Replacements in a nanobody against a Flavobacteriales AAA+ ATPase domain-containing protein

The target was an AAA+ ATPase domain-containing protein from Flavobacteriales.

Target sequence: MSRALTVKNLYQKKFETFEFDGPWKEVFGNPSRSGIWLIYGKEKNGKTWGTLLLADYLSKFERVLYVSAEEGADMEFQRACQRAKIDKSSNMLIIEYEPIESLYKRLKTRKAPKIVVLDNLTMYNDELKASGIKKLKQDFPDTLFICVAHEERNKPYTAAATMASKLAKVIIRVQGLCLIVGGRVPGGNLNIDEEKAQLYHGTKK

Starting nanobody, numbered sequentially rather than by an antibody scheme: DVQLQESGGGLVQAGGSLRLSCAASGSSYILFQRGWWRQAPGKEREFVARIIANVQTRLADSVKGRFTISIDSAENTLALQMNRLKPEDTAVYYCFANDEDKYWGQGTQVTVSS

All structures and outcomes below were predicted by computer, and none was checked by experiment.

1. With V55Y in place, the target was predicted to be engaged worse than by the starting design, which was kept. Binder V55, in CDR2, had rested against K166 on a target helix. Tyrosine may have been too bulky to sit so close to the helix, but the variant could not be placed reliably, so its contacts were unknown.

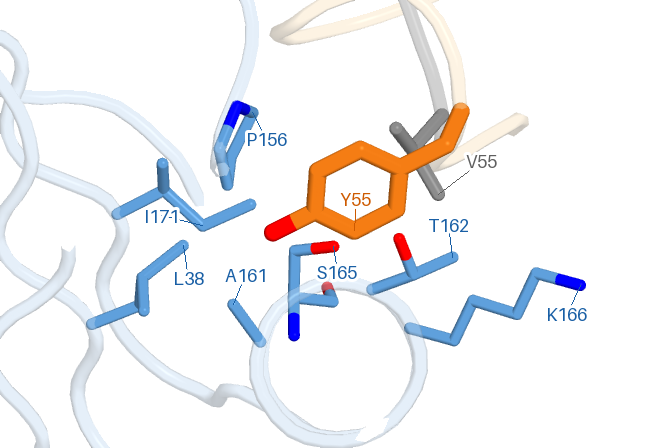
V55Y overlaid on the earlier pose near target T162, S165 and K166, with the old side chain gray, the new one orange and target residues blue. Here and below, any dashes link polar atoms that lie close in one sampled model; a bond that most other predictions lack is treated as absent in the text.

2. Carrying A53W, the modelled complex appeared less stable than the starting one, and alanine stayed. This CDR2 residue had fitted against the target's Y40 and P156. Tryptophan can stack well with such rings when it has room, but no dependable binding arrangement emerged, suggesting that a space suited to a methyl group could not take an indole.

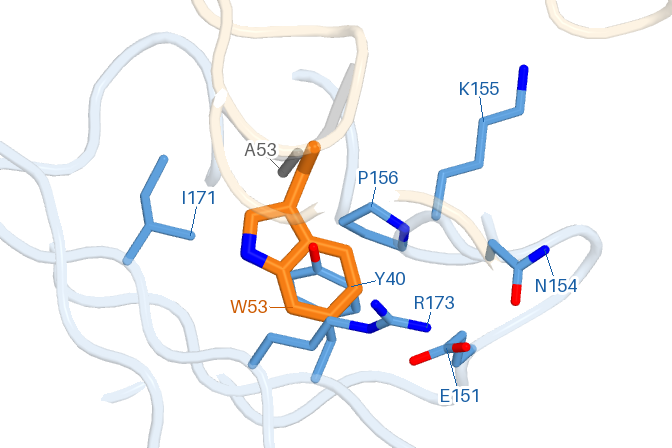
A53W overlaid on the earlier pose near target Y40, P156 and I171.

3. Q56I was probably a worse binder by prediction and was dropped. Binder Q56, also in CDR2, had hydrogen-bonded to the backbone of target S165 and A168 while touching I171. Isoleucine offers nonpolar contact but has no amide for those bonds. That loss was a plausible cause, although the variant's position on the target remained uncertain.

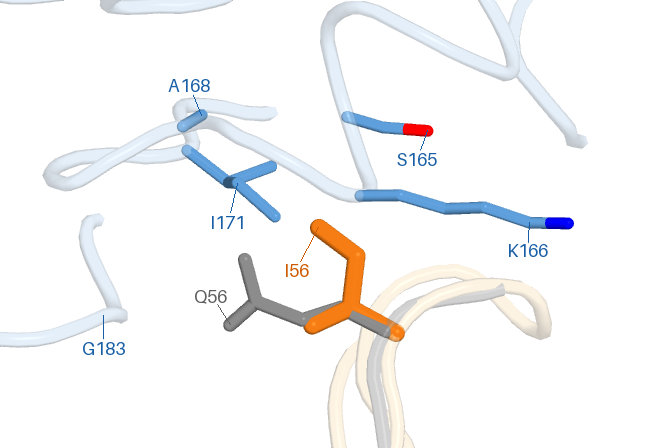
Q56I overlaid on the earlier pose near target S165, A168 and I171.

4. Predicted binding after I52R was weaker, so the starting design remained the best design so far. Binder I52, in CDR2, had lain against I171 and G182 on the target's strands. The model gave no trustworthy placement for the variant; a long, charged side chain was presumably a poor match for this nonpolar spot.

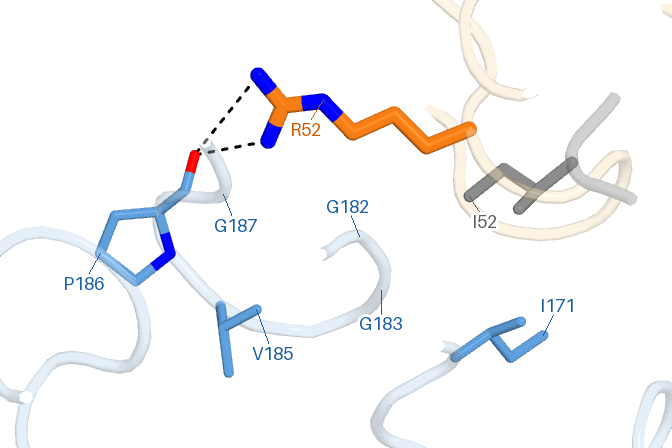
I52R beside target I171, G182 and G183.

5. I52V was predicted to weaken binding and was not kept. Valine preserves the branched, nonpolar character of isoleucine but is a methylene group smaller, so it may have covered target I171 and G182 less fully. With no well-defined complex to inspect, the contacts could not explain why so mild a change mattered.

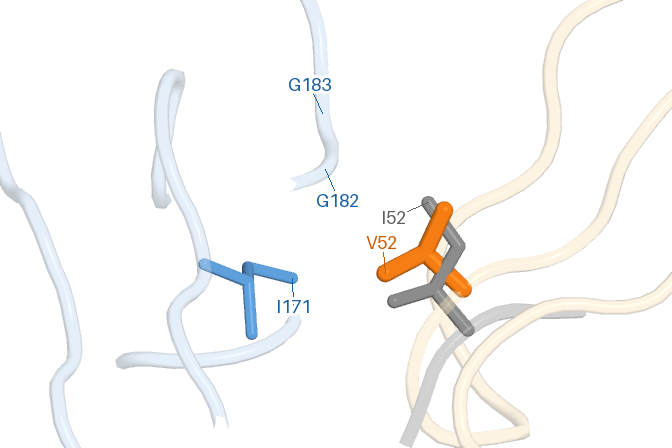
I52V beside target I171, G182 and G183.

6. The V55A+E100G variant was expected to bind more weakly than the starting design, and both replacements were discarded. Binder V55 had touched target K166, while E100, in CDR3, had made a salt bridge to target K204 and a backbone hydrogen bond to N189. Alanine offers less surface, and glycine removes the charge and can loosen a loop. The variant had no reliable placement, and either replacement could have been responsible.

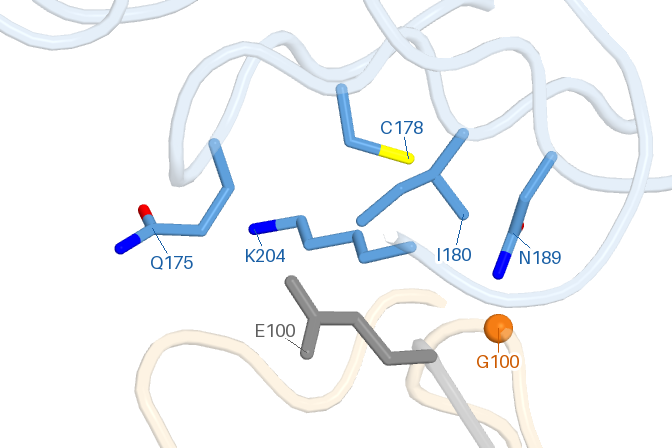
E100G overlaid on the earlier pose near target I180, N189 and K204.

7. With F32H+I52H, predicted engagement of the target was poorer, and the starting design again stood. Binder F32, in CDR1, had nestled among target Y40, I171, R173, I180, V181 and G182, and I52 had shared I171 and G182 with it. Polar histidines probably suited this largely hydrophobic patch less well. No convincing complex was found, and the effects of the two replacements could not be separated.

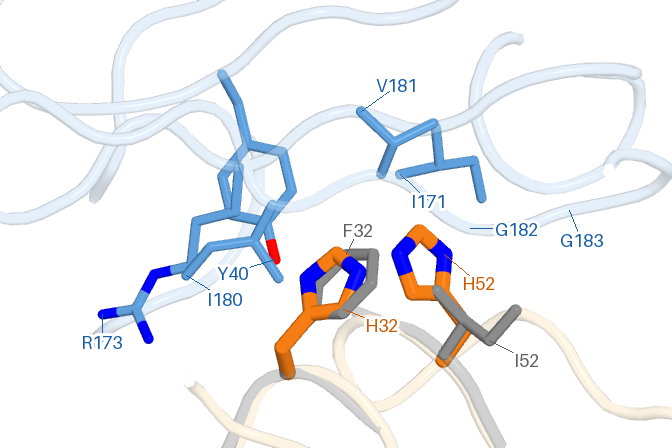
F32H+I52H overlaid on the earlier pose near target Y40, I171, I180 and G182.

8. Carrying I52V+R58I, the modelled complex appeared more stable than the starting one, and this became the best design so far. Binder R58, in CDR2, had placed its positive charge close to the target's R184. Isoleucine removed that like-charge pairing and settled against the target loop at G183 and R184. Binder V52 kept the contact with I171 but lost G182. Since I52V alone had fared worse, the gain most likely came from R58I, though both replacements were carried forward.

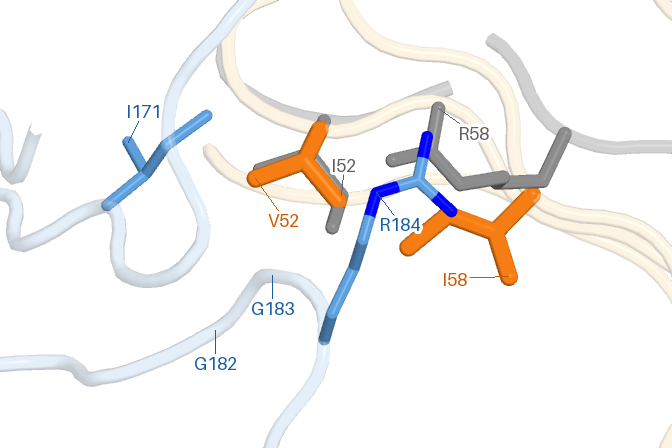
I52V+R58I beside target I171, G182, G183 and R184.

9. I58P was probably a much worse binder, according to the prediction, and I58 was retained. Isoleucine had lain along target G183 and R184, whereas the proline variant could not be positioned with any certainty. Proline also avoids the charge repulsion, so being uncharged was evidently not enough. Its ring restricts the backbone and removes an amide hydrogen, which may have distorted this end of CDR2.

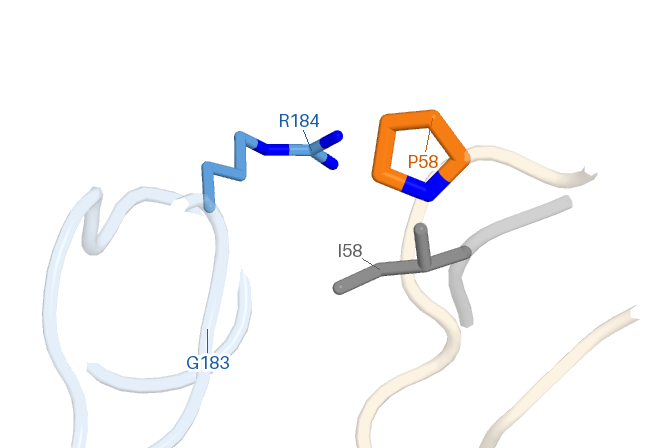
I58P overlaid on the earlier pose near target G183 and R184.

10. Predicted binding after N98R, added to I52V+R58I, was much stronger, making this the best design so far. Binder N98, in CDR3, had only grazed target I180. Arginine hydrogen-bonded to the backbone of target V181 and G188 and also to N189, while binder E100 gained contact with I180. The long side chain and its spread of hydrogen-bond donors probably reached strand groups that asparagine could not, helping to anchor CDR3.

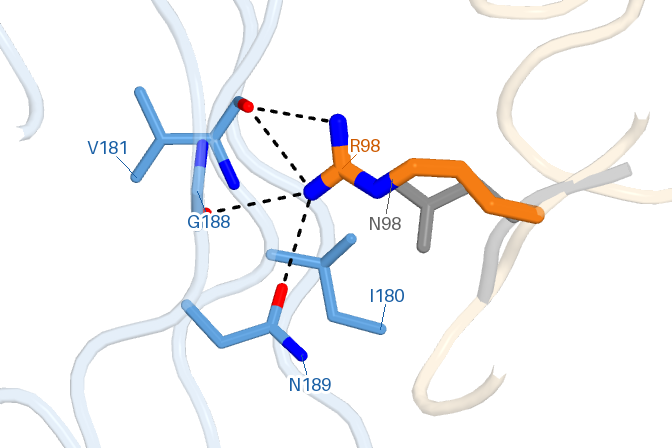
N98R beside target I180, V181, G188 and N189.

11. Y29L+R98K was predicted to weaken binding greatly, and neither replacement was kept. Binder Y29, in CDR1, had merely brushed target N154, whereas R98 had bonded to V181, G188 and N189. Lysine keeps the charge but lacks the flat guanidinium group that can bridge several acceptors. That made R98K the likelier cause, but the variant gave no credible placement, and Y29L might also have disturbed the shape of CDR1.

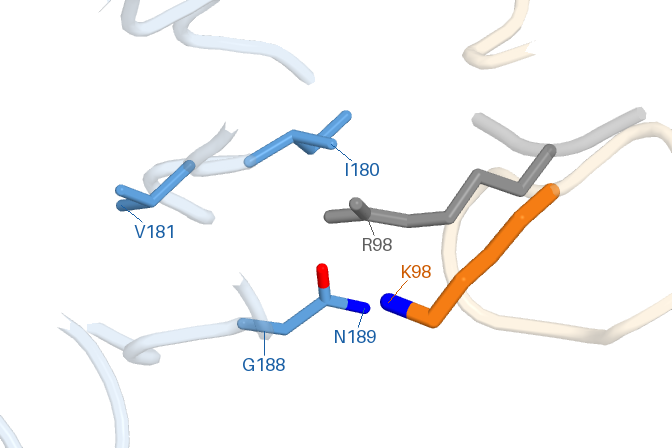
R98K overlaid on the earlier pose near target V181, G188 and N189.

12. The D101K variant and the best design so far were expected to bind about equally, so D101 stayed. Neither aspartate nor lysine at this CDR3 position made a lasting contact with the target, which probably explained why even a charge reversal made so little difference.

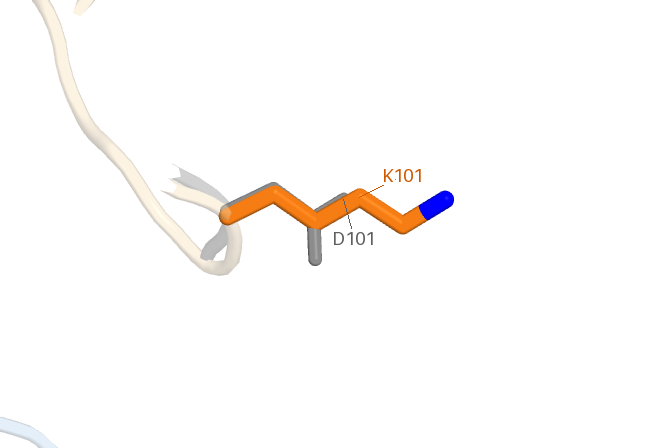
D101K, with no target residue close enough to be drawn.

13. With E100I in place, the target was predicted to be engaged better than by the best design so far, and the replacement was carried forward. By this stage, binder E100 touched target I180 and made a backbone hydrogen bond to N189, but its original salt bridge to K204 was no longer seen. Isoleucine kept both remaining interactions and extended the contact to target Q175 and C178. A branched hydrocarbon probably covered this strand surface better than a side chain ending in an unpaired charge.

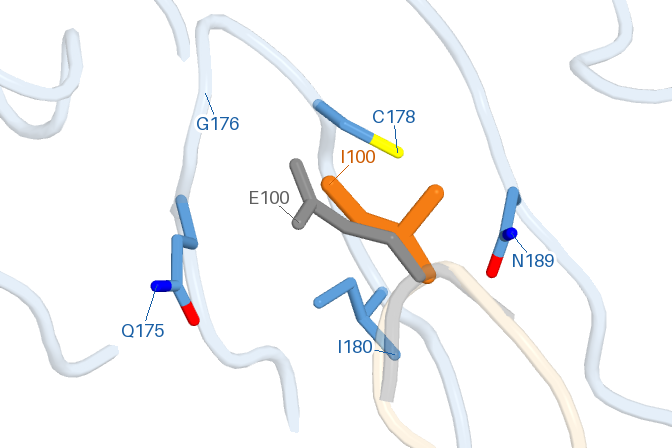
E100I beside target Q175, C178, I180 and N189.

14. Carrying R98F, the modelled complex appeared far less stable than the best design so far, and arginine was retained. Phenylalanine leaned on target I180 and G188 but could not make the hydrogen bonds to V181, G188 and N189, and binder I100 lost touch with C178. Elsewhere, binder I30 gained contact with target R173, and binder N54 bonded to the backbone of target N154. These gains did not compensate, suggesting that position 98 needed far-reaching hydrogen-bond donors more than bulk.

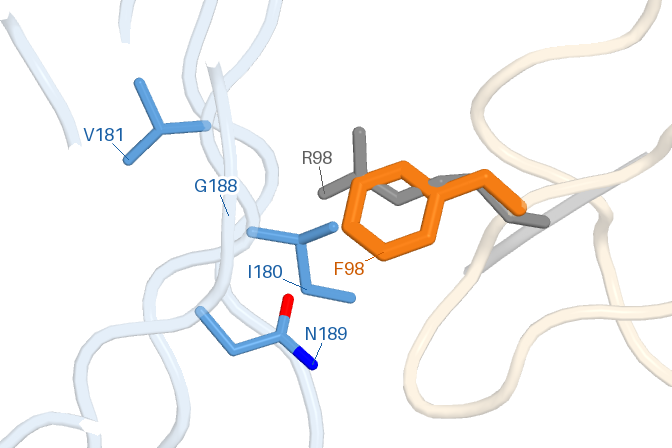
R98F beside target I180, V181, G188 and N189.

15. D101K, now tried on the design containing E100I, was probably a neutral change for predicted binding and was not adopted. Aspartate had made no persistent target contact, while lysine this time touched the target's C-terminal K205. A contact between like-charged side chains at a chain end would be expected to add little.

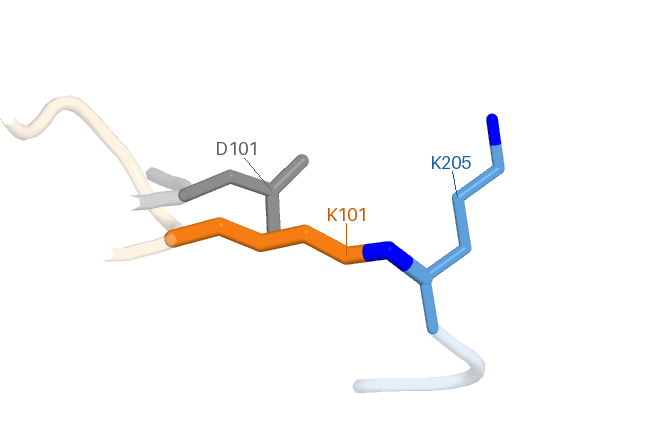
D101K beside target K205.

The best design overall carried I52V+R58I+N98R+E100I. It was predicted to bind far better than the starting nanobody, although its modelled interface was only moderately certain.

Final sequence: DVQLQESGGGLVQAGGSLRLSCAASGSSYILFQRGWWRQAPGKEREFVARIVANVQTILADSVKGRFTISIDSAENTLALQMNRLKPEDTAVYYCFARDIDKYWGQGTQVTVSS

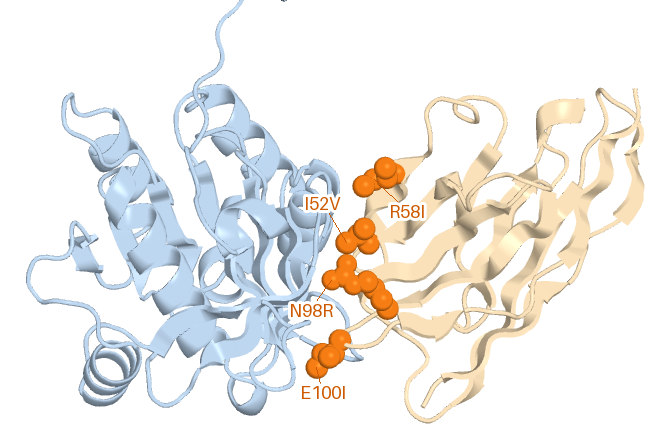
The whole final complex, with the target pale blue, the binder pale orange and the side chains that differ from the start shown as orange spheres.

The predictions favored a binder that covered the target's strand surface with nonpolar side chains and hydrogen-bonded to the backbone around it. Binder F32 lay at the center, among target Y40, I171 and I180, with V52 beside it on I171, although valine had shown no advantage of its own over isoleucine. Isoleucine was favored at binder position 58, against target G183 and R184, and at position 100, against Q175, C178 and I180. Small side chains were retained at binder A53, by target Y40 and P156, and at V55, against the helix bearing K166.

Among polar residues, the predictions most clearly favored arginine at binder position 98, reaching target V181, G188 and N189, and they preferred glutamine to isoleucine at position 56, facing the backbone of S165 and A168. The final model also showed binder R50 bonded to the backbone of target G183, and salt bridges from binder D99 to target R173 and from framework E75 to target K155, though none of these binder positions was varied. Binder position 101 tolerated either charge.

The predictions argued against large aromatic side chains at binder positions 53 and 55, arginine at 52, and either proline at 58 or a positive charge there next to target R184. They also disfavored giving up the side-chain hydrogen bonds at 56 and 98. Histidine at 32 and 52 and lysine at 98 looked unpromising, but each was tried only alongside another replacement.